Scientist: The target is the hydrogenase expression/formation protein HypC from Alphaproteobacteria: MCMGIPMKVREVGFGYAVCDDRGAERIIDTMLVGEVKQDDWLLVFIDAAREVIAEEDALKIRDALKAVQLAMIGDGNLDHLFADLTNVAPAQSDK

The starting antibody Fv is: VH: EVQLVESGGGLVQPGGSLRLSCAASGFTFLLAVLHWVRQAPGKGLEWVSAINIIFGSTYYADSVKGRFTISRDNSKNTLYLQMNSLRAEDTAVYYCARTPVYPDKADKYMDVWGQGTLVTVSS VL: DIQMTQSPSSLSASVGDRVTITCQASQDTGGPVNWYQQKPGKAPKLLIYDDDKLHTGVPSRFSGSGSGTDFTFTISSLQPEDIATYYCQQIYDSTVTFGQGTKVEIK

Structure prediction before any mutation:
């Protein structure tokens, strides 16, 4: 399962945004979502924003991703796929 | 020193095609949004197109959509504008310009411009 | 699309005069306005970005202000080398819009 990563907009550029991704700054393509504002939350797949989401939803998604991450660490690591948690469902999980 | 140098301008008949180039130097090419801005003789500035060099995402003014294609070649640090179905109103000096991309801040201005290349569309 | 309307279209002033150029956006985008100088036969040059910030190397006699839909560019004491056309610019919704320009002349 690939999940979108919620990221908060720090600054808005031309067709991109500088976002906070869990303490690191990232440049995110905003072509598909159009104009964004500082402090918006974006649902990011790889390097592109697919949706502007409400903060409440962003925090729920972030907590869900953190819970999955903690569960995988606790179970030993089957998770070399972990670095690519986007909203695209992993083919392996649906077979 | 950051430089942008346009070339490829010239005289072309209406309905014709022309490709402009903009050679970039003195900065990390990937860390830019590059623009084409044109200026008809005696007139003001008109934005034409932009490309985010990292993502390849492209943007066009309505006046040129479907006729012009912006592109880049990252191996040559070069921006292009393919102009098709040219009209007399496309006659202008064409500038390339840079909006810098930084990892920790976002800018929305054009800090470096080329000298321009003249495109004349006339029968 | 955003339209940017500059006033005046041209002006003539004496050396040392205070010059004011206005730019009005057709709607409040919340986005920044930038100001460019273009001397005859030359490419434009950035002077002011983000409404009121001076670009590196630009003399302090140039300034910008404004918010909402109304923006102002000021030359506090006009110098002979300031003969140029000045453009405001706004970027919104991945579209760039320039004002039509204001030609500034001495006398």
């Amino acid at each position: 399962m690939c999940m979108g990563i919620p990221m908060k907009v720090r600054e808005v550029g031309f067709g991109y945004a500088v976002c906070d991704d869990r303490g690191a700054e990232r440049i995110i393509d905003t072509m598909l979502v159009g104009e964004v504002k500082q402090d918006d939350w974006l649902l990011v797949f790889i390097d592109a924003a697919r949706e502007v989401i409400a903060e409440e939803d962003a925090l729920k998604i972030r907590d869900a991703l953190k819970a999955v991450q903690l569960a995988m660490i606790g179970d030993g690591n089957l998770d070399h796929l972990f670095a690519d948690l986007t909203n695209v469902a992993p083919a392996q999980s649906d077979k | 020193e950051v430089q942008l140098v346009e070339s490829g301008g010239g005289l072309v008949q209406p309905g014709g095609s022309l490709r402009l180039s903009c050679a970039a130097s003195g900065f990390t090419f990937l860390l830019a949004v590059l623009h084409w801005v044109r200026q008809a003789p005696g007139k003001g500035l008109e934005w034409v197109s932009a490309i985010n060099i990292i993502f390849g995402s492209t943007y066009y003014a309505d006046s040129v959509k479907g006729r012009f294609t912006i592109s880049r070649d990252n191996s040559k640090n070069t921006l292009y504008l393919q102009m098709n179905s040219l009209r007399a109103e496309d006659t202008a000096v064409y500038y390339c310009a840079r909006t810098p991309v930084y990892p920790d801040k976002a800018d929305k201005y054009m800090d470096v411009w080329g000298q321009g290349t003249l495109v004349t569309v006339s029968s | 699309d955003i339209q940017m309307t500059q006033s005046p279209s041209s002006l003539s002033a004496s050396v040392g005069d205070r010059v004011t150029i206005t730019c009005q956006a057709s709607q409040d985008t919340g986005g920044p306005v930038n100001w460019y100088q273009q001397k005859p036969g030359k490419a434009p040059k950035l002077l002011i970005y983000d409404d009121d910030k001076l670009h590196t190397g630009v003399p302090s006699r140039f300034s910008g202000s404004g918010s909402g839909t109304d923006f102002t560019f000021t030359i506090s004491s006009l110098q002979p080398e300031d003969i140029a056309t000045y453009y405001c610019q706004q970027i919104y919704d991945s579209t760039v819009t320039f004002g039509q320009g204001t030609k500034v002349e001495i006398k």

Where do they meet?

Colleague: The structures and binding effects are all computed, so they may be mistaken. I number each chain sequentially, with HC for heavy and LC for light. Target Phe14 nestles among HC Val33, His35, Trp47, Ala50 and Tyr59 and LC Ile91 and Val96. CDR-H2 covers the target's Ile27–Asp29 strand and Met31, CDR-H3 lies along Glu11 and Tyr16, and CDR-L3 meets Glu35.

Scientist: What happens with HC Y102L/K108I?

Colleague: The pair is predicted to impair binding. In CDR-H3, Tyr102 only grazes the target, while Lys108 touches target Val12 and Gly13 and forms a salt bridge with Glu35. Isoleucine cannot keep that bridge, a plausible cost, but the variant's placement is uncertain and neither substitution is isolated.

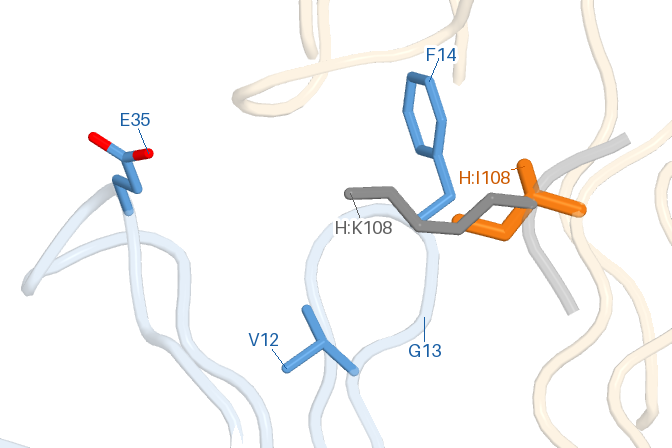
HC K108I near target Val12, Gly13, Phe14 and Glu35, with the old side chain gray, the new orange and the target blue. Here and below, any dashes link polar atoms that lie close in one sampled model; the text follows the consensus of the predictions, so the two can differ.

Scientist: And HC V33Y/D104Q?

Colleague: The calculation strongly disfavors it and yields no reliable arrangement. Glutamine would remove the like-charge pairing of Asp104 with target Glu25, but CDR-H1 Val33 sits against target Phe14 and Tyr16, where tyrosine may be too bulky.

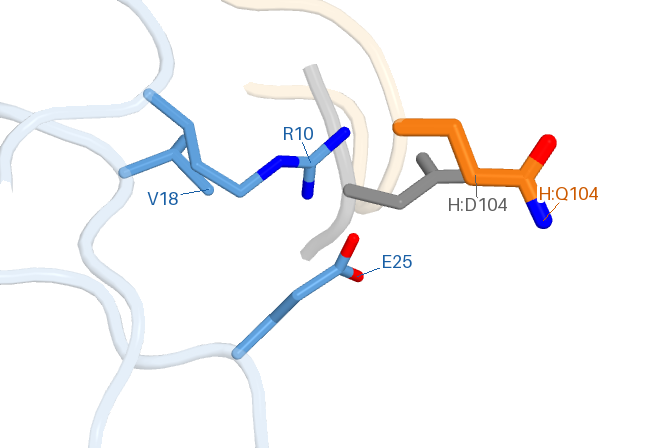
HC D104Q, overlaid on the earlier pose, with target Arg10, Val18 and Glu25.

Scientist: What about HC A106M alone?

Colleague: It is predicted to impair binding greatly. Ala106 rests against target Glu11, Val12 and Tyr16, its backbone hydrogen-bonded to Glu11. The new contacts are uncertain, but I suspect methionine crowds this close approach.

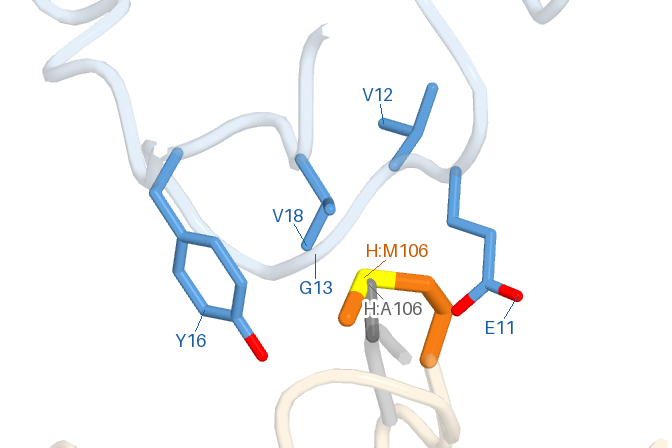
HC A106M with target Glu11, Val12, Gly13, Tyr16 and Val18.

Scientist: How does HC P103V/K105H fare?

Colleague: It is favored by the calculation and becomes the running best. Pro103 only skims the target, whereas valine settles against target Ile27, a natural hydrophobic partner. His105, like the lysine, just brushes target Glu11, Tyr16 and Val18. Valine offers the clearer explanation, though either could contribute.

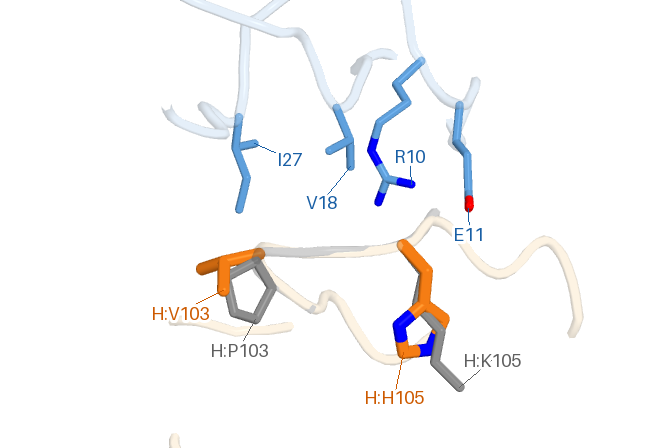
HC P103V/K105H with target Arg10, Glu11, Val18 and Ile27.

Scientist: In CDR-H2, what does HC F55H/S57N do?

Colleague: It is strongly disfavored by the calculation. Phe55 covers target Ile27, Ile28, Asp29 and Asp47, while Ser57 hydrogen-bonds to Asp29 and touches Met31. A more polar ring or a larger neighbor could disturb that fit, but the model is too uncertain to tell.

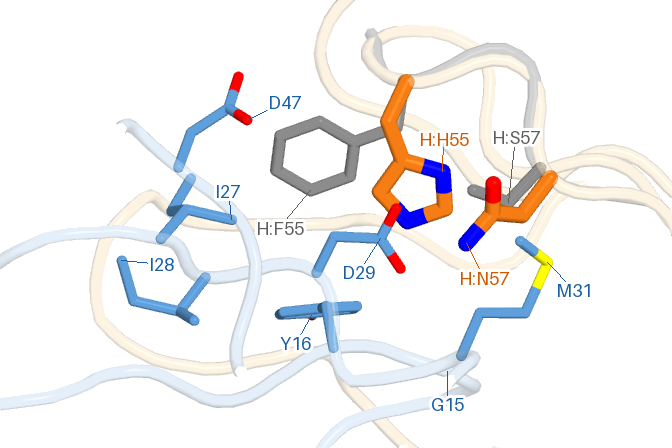
HC F55H/S57N, overlaid on the earlier pose, with target Ile27, Ile28, Asp29, Met31 and Asp47.

Scientist: And HC N52R/Y102D?

Colleague: Together they are predicted to impair binding severely. Asn52 makes glancing contact with target Tyr16, as Tyr102 does with Val18 and Ile27. Arginine might not fit, or aspartate might suit those nonpolar residues poorly; no dependable complex emerges to show which.

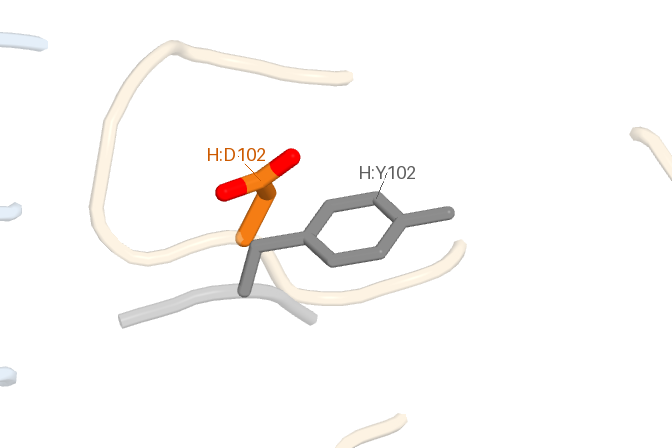
HC Y102D, overlaid on the earlier pose, with no target residue close enough to draw.

Scientist: What comes of HC S57K/Y59F?

Colleague: The calculation disfavors it heavily, leaving the placement unresolved. Serine's hydrogen bond to target Asp29 is given up, along with the hydroxyl of Tyr59, which lies against target Phe14 and Met31. Lysine could complement Asp29 in charge, yet may be too long.

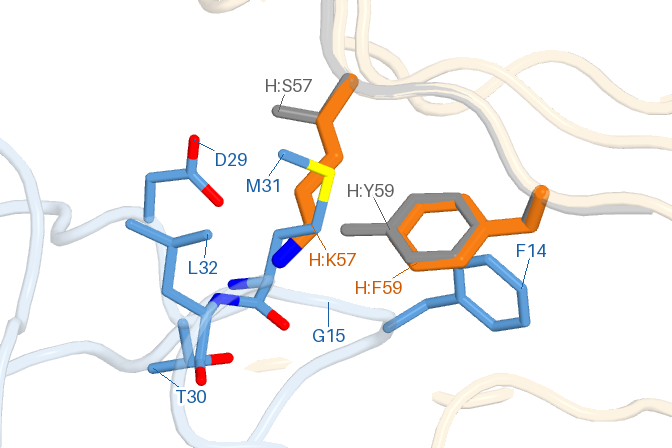
HC S57K/Y59F, overlaid on the earlier pose, with target Phe14, Gly15, Asp29 and Met31.

Scientist: And HC Y59S/V103T?

Colleague: This round is predicted to impair binding sharply. Serine removes the ring against target Phe14 and Met31, and threonine puts a hydroxyl into valine's contact with Ile27. Lost hydrophobic contact is my inference, since the variant cannot be placed reliably.

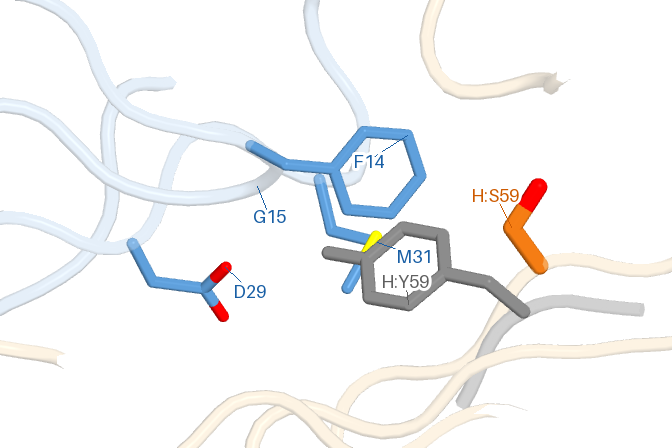
HC Y59S with target Phe14, Gly15, Asp29 and Met31.

Scientist: What about HC N52V with LC D93Q?

Colleague: That is predicted to improve binding and becomes the running best. Val52 meets target Phe14 and Gly15, where asparagine only grazed Tyr16. LC Asp93 hydrogen-bonded to target Glu35 but shared its negative charge. Neutral glutamine still touches Glu35 and hydrogen-bonds to the backbones of Gly15 and Val36. HC Lys108 gains a bond to target Val12's backbone, while HC Ser57 loses its bond to Asp29. Better packing and less repulsion may both help.

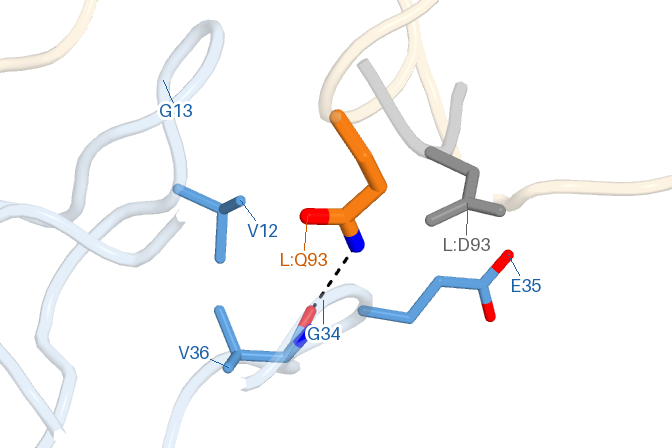
LC D93Q with target Val12, Gly13, Gly34, Glu35 and Val36.

Scientist: How about HC F55H with LC Y92H?

Colleague: Predicted binding is about unchanged, so neither is kept. His55 retains phenylalanine's contacts and hydrogen-bonds to target Ile27's backbone, while LC His92 loses tyrosine's contact with Glu35. These effects might cancel. The result also casts suspicion on HC S57N in the earlier pair, although the background differs.

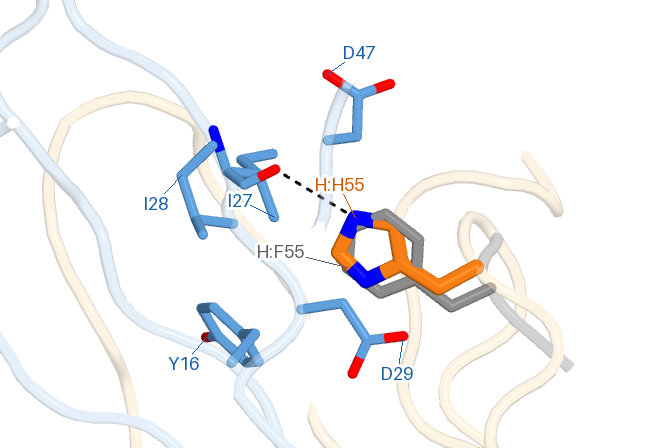
HC F55H with target Tyr16, Ile27, Ile28, Asp29 and Asp47.

Scientist: And HC L31E, in CDR-H1?

Colleague: The calculation favors it, making it the running best. Neither leucine nor glutamate touches the target steadily. HC Val103 gains contact with target Glu25, so the effect may be indirect, but the contacts don't really explain it.

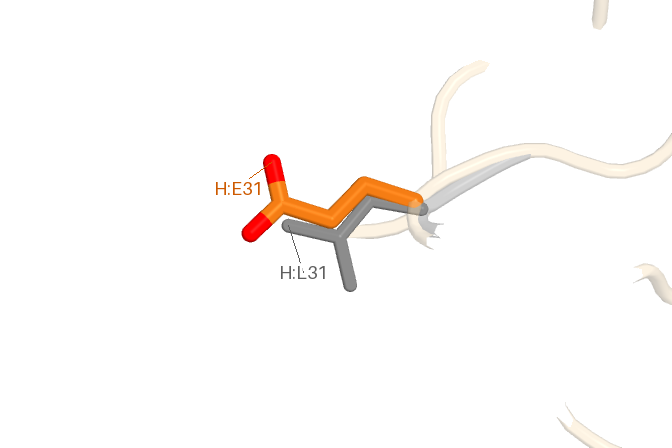
HC L31E, with no target residue close enough to draw.

Scientist: What does HC A106L do?

Colleague: It is predicted to impair binding. Leucine keeps the backbone bond to target Glu11 and adds contacts with Val12 and Val18, but HC Asp104 now sits near like-charged target Glu25. As with methionine, extra bulk may displace the loop, outweighing any added contact.

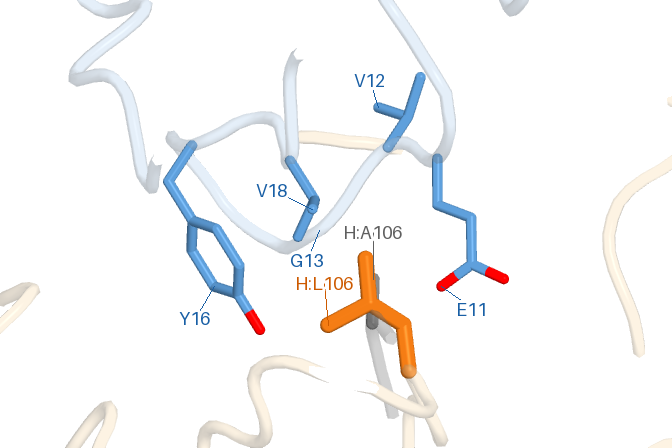
HC A106L with target Glu11, Val12, Gly13, Tyr16 and Val18.

Scientist: And HC D104E/H105K?

Colleague: The calculation is essentially indifferent, so the running best stays. Both positions only skirt the target near Glu11, before and after. HC Val101 gains contact with target Ile27 as HC Val103 loses Glu25. Restoring lysine at no evident cost fits the idea that valine drove the earlier gain, without proving it.

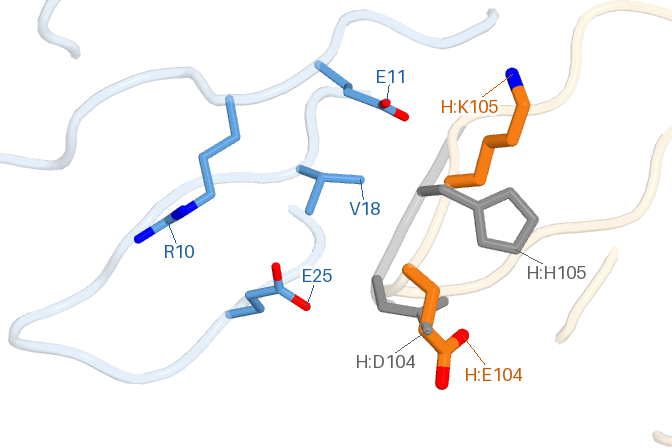
HC D104E/H105K with target Arg10, Glu11, Val18 and Glu25.

Scientist: What about HC Y102G?

Colleague: It leaves predicted binding much the same and isn't kept. Glycine, like tyrosine, hardly reaches the target, though HC Val101 gains contact with target Ile27 and HC Val103's backbone bonds to Arg10. The ring seems dispensable, so its loss alone probably doesn't explain the earlier pairs involving this position.

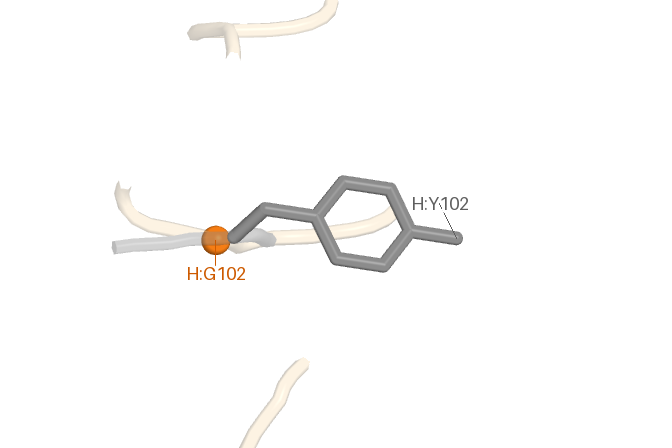
HC Y102G, with no target residue close enough to draw.

Scientist: And LC Y92R?

Colleague: It is neither favored nor disfavored by the calculation, and tyrosine stays. Arginine replaces tyrosine's hydrogen bond and packing against target Glu35 with a salt bridge, apparently an even trade.

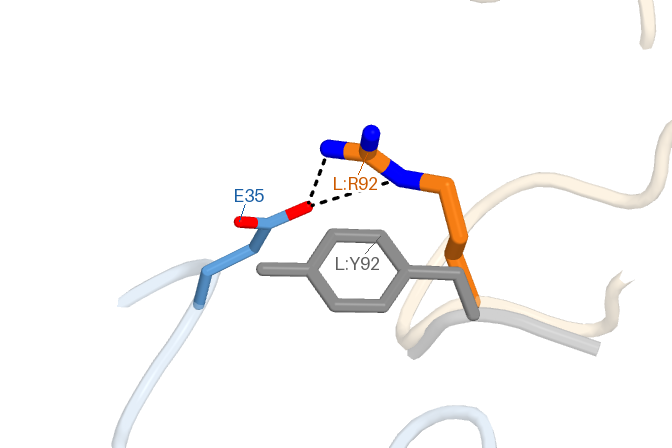
LC Y92R with target Glu35.

Scientist: Which design is best overall?

Colleague: The one carrying HC L31E/N52V/P103V/K105H and LC D93Q. It is predicted to improve binding greatly over the start, with a confidently modelled interface: VH: EVQLVESGGGLVQPGGSLRLSCAASGFTFLEAVLHWVRQAPGKGLEWVSAIVIIFGSTYYADSVKGRFTISRDNSKNTLYLQMNSLRAEDTAVYYCARTPVYVDHADKYMDVWGQGTLVTVSS VL: DIQMTQSPSSLSASVGDRVTITCQASQDTGGPVNWYQQKPGKAPKLLIYDDDKLHTGVPSRFSGSGSGTDFTFTISSLQPEDIATYYCQQIYQSTVTFGQGTKVEIK

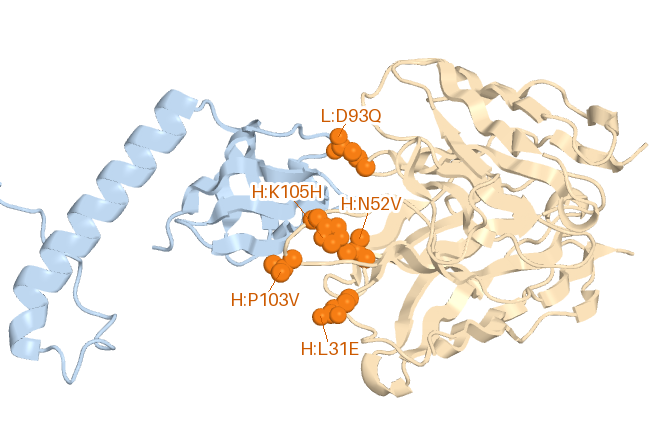
The final complex, with the target pale blue, the binder pale orange and changed side chains as orange spheres.

Scientist: So what does this target want?

Colleague: The predictions favor a largely hydrophobic pocket for target Phe14, built from HC Val33, Trp47, Ala50, Val52 and Tyr59 and LC Ile91 and Val96. They favor a ring at HC 55 over the Ile27–Asp29 strand, valine at HC 103 against Ile27, and alanine at HC 106 beside Glu11. Near target Glu35, they favor neutral glutamine at LC 93, with tyrosine or arginine at LC 92. Glutamate at HC 31 helps for unclear reasons.

The clearest thing to avoid is bulk at HC 106. More tentatively, since the evidence comes from paired substitutions, avoid large side chains at HC 33, 52 and 57, an acid facing target Glu35, and replacing HC Tyr59 or Lys108.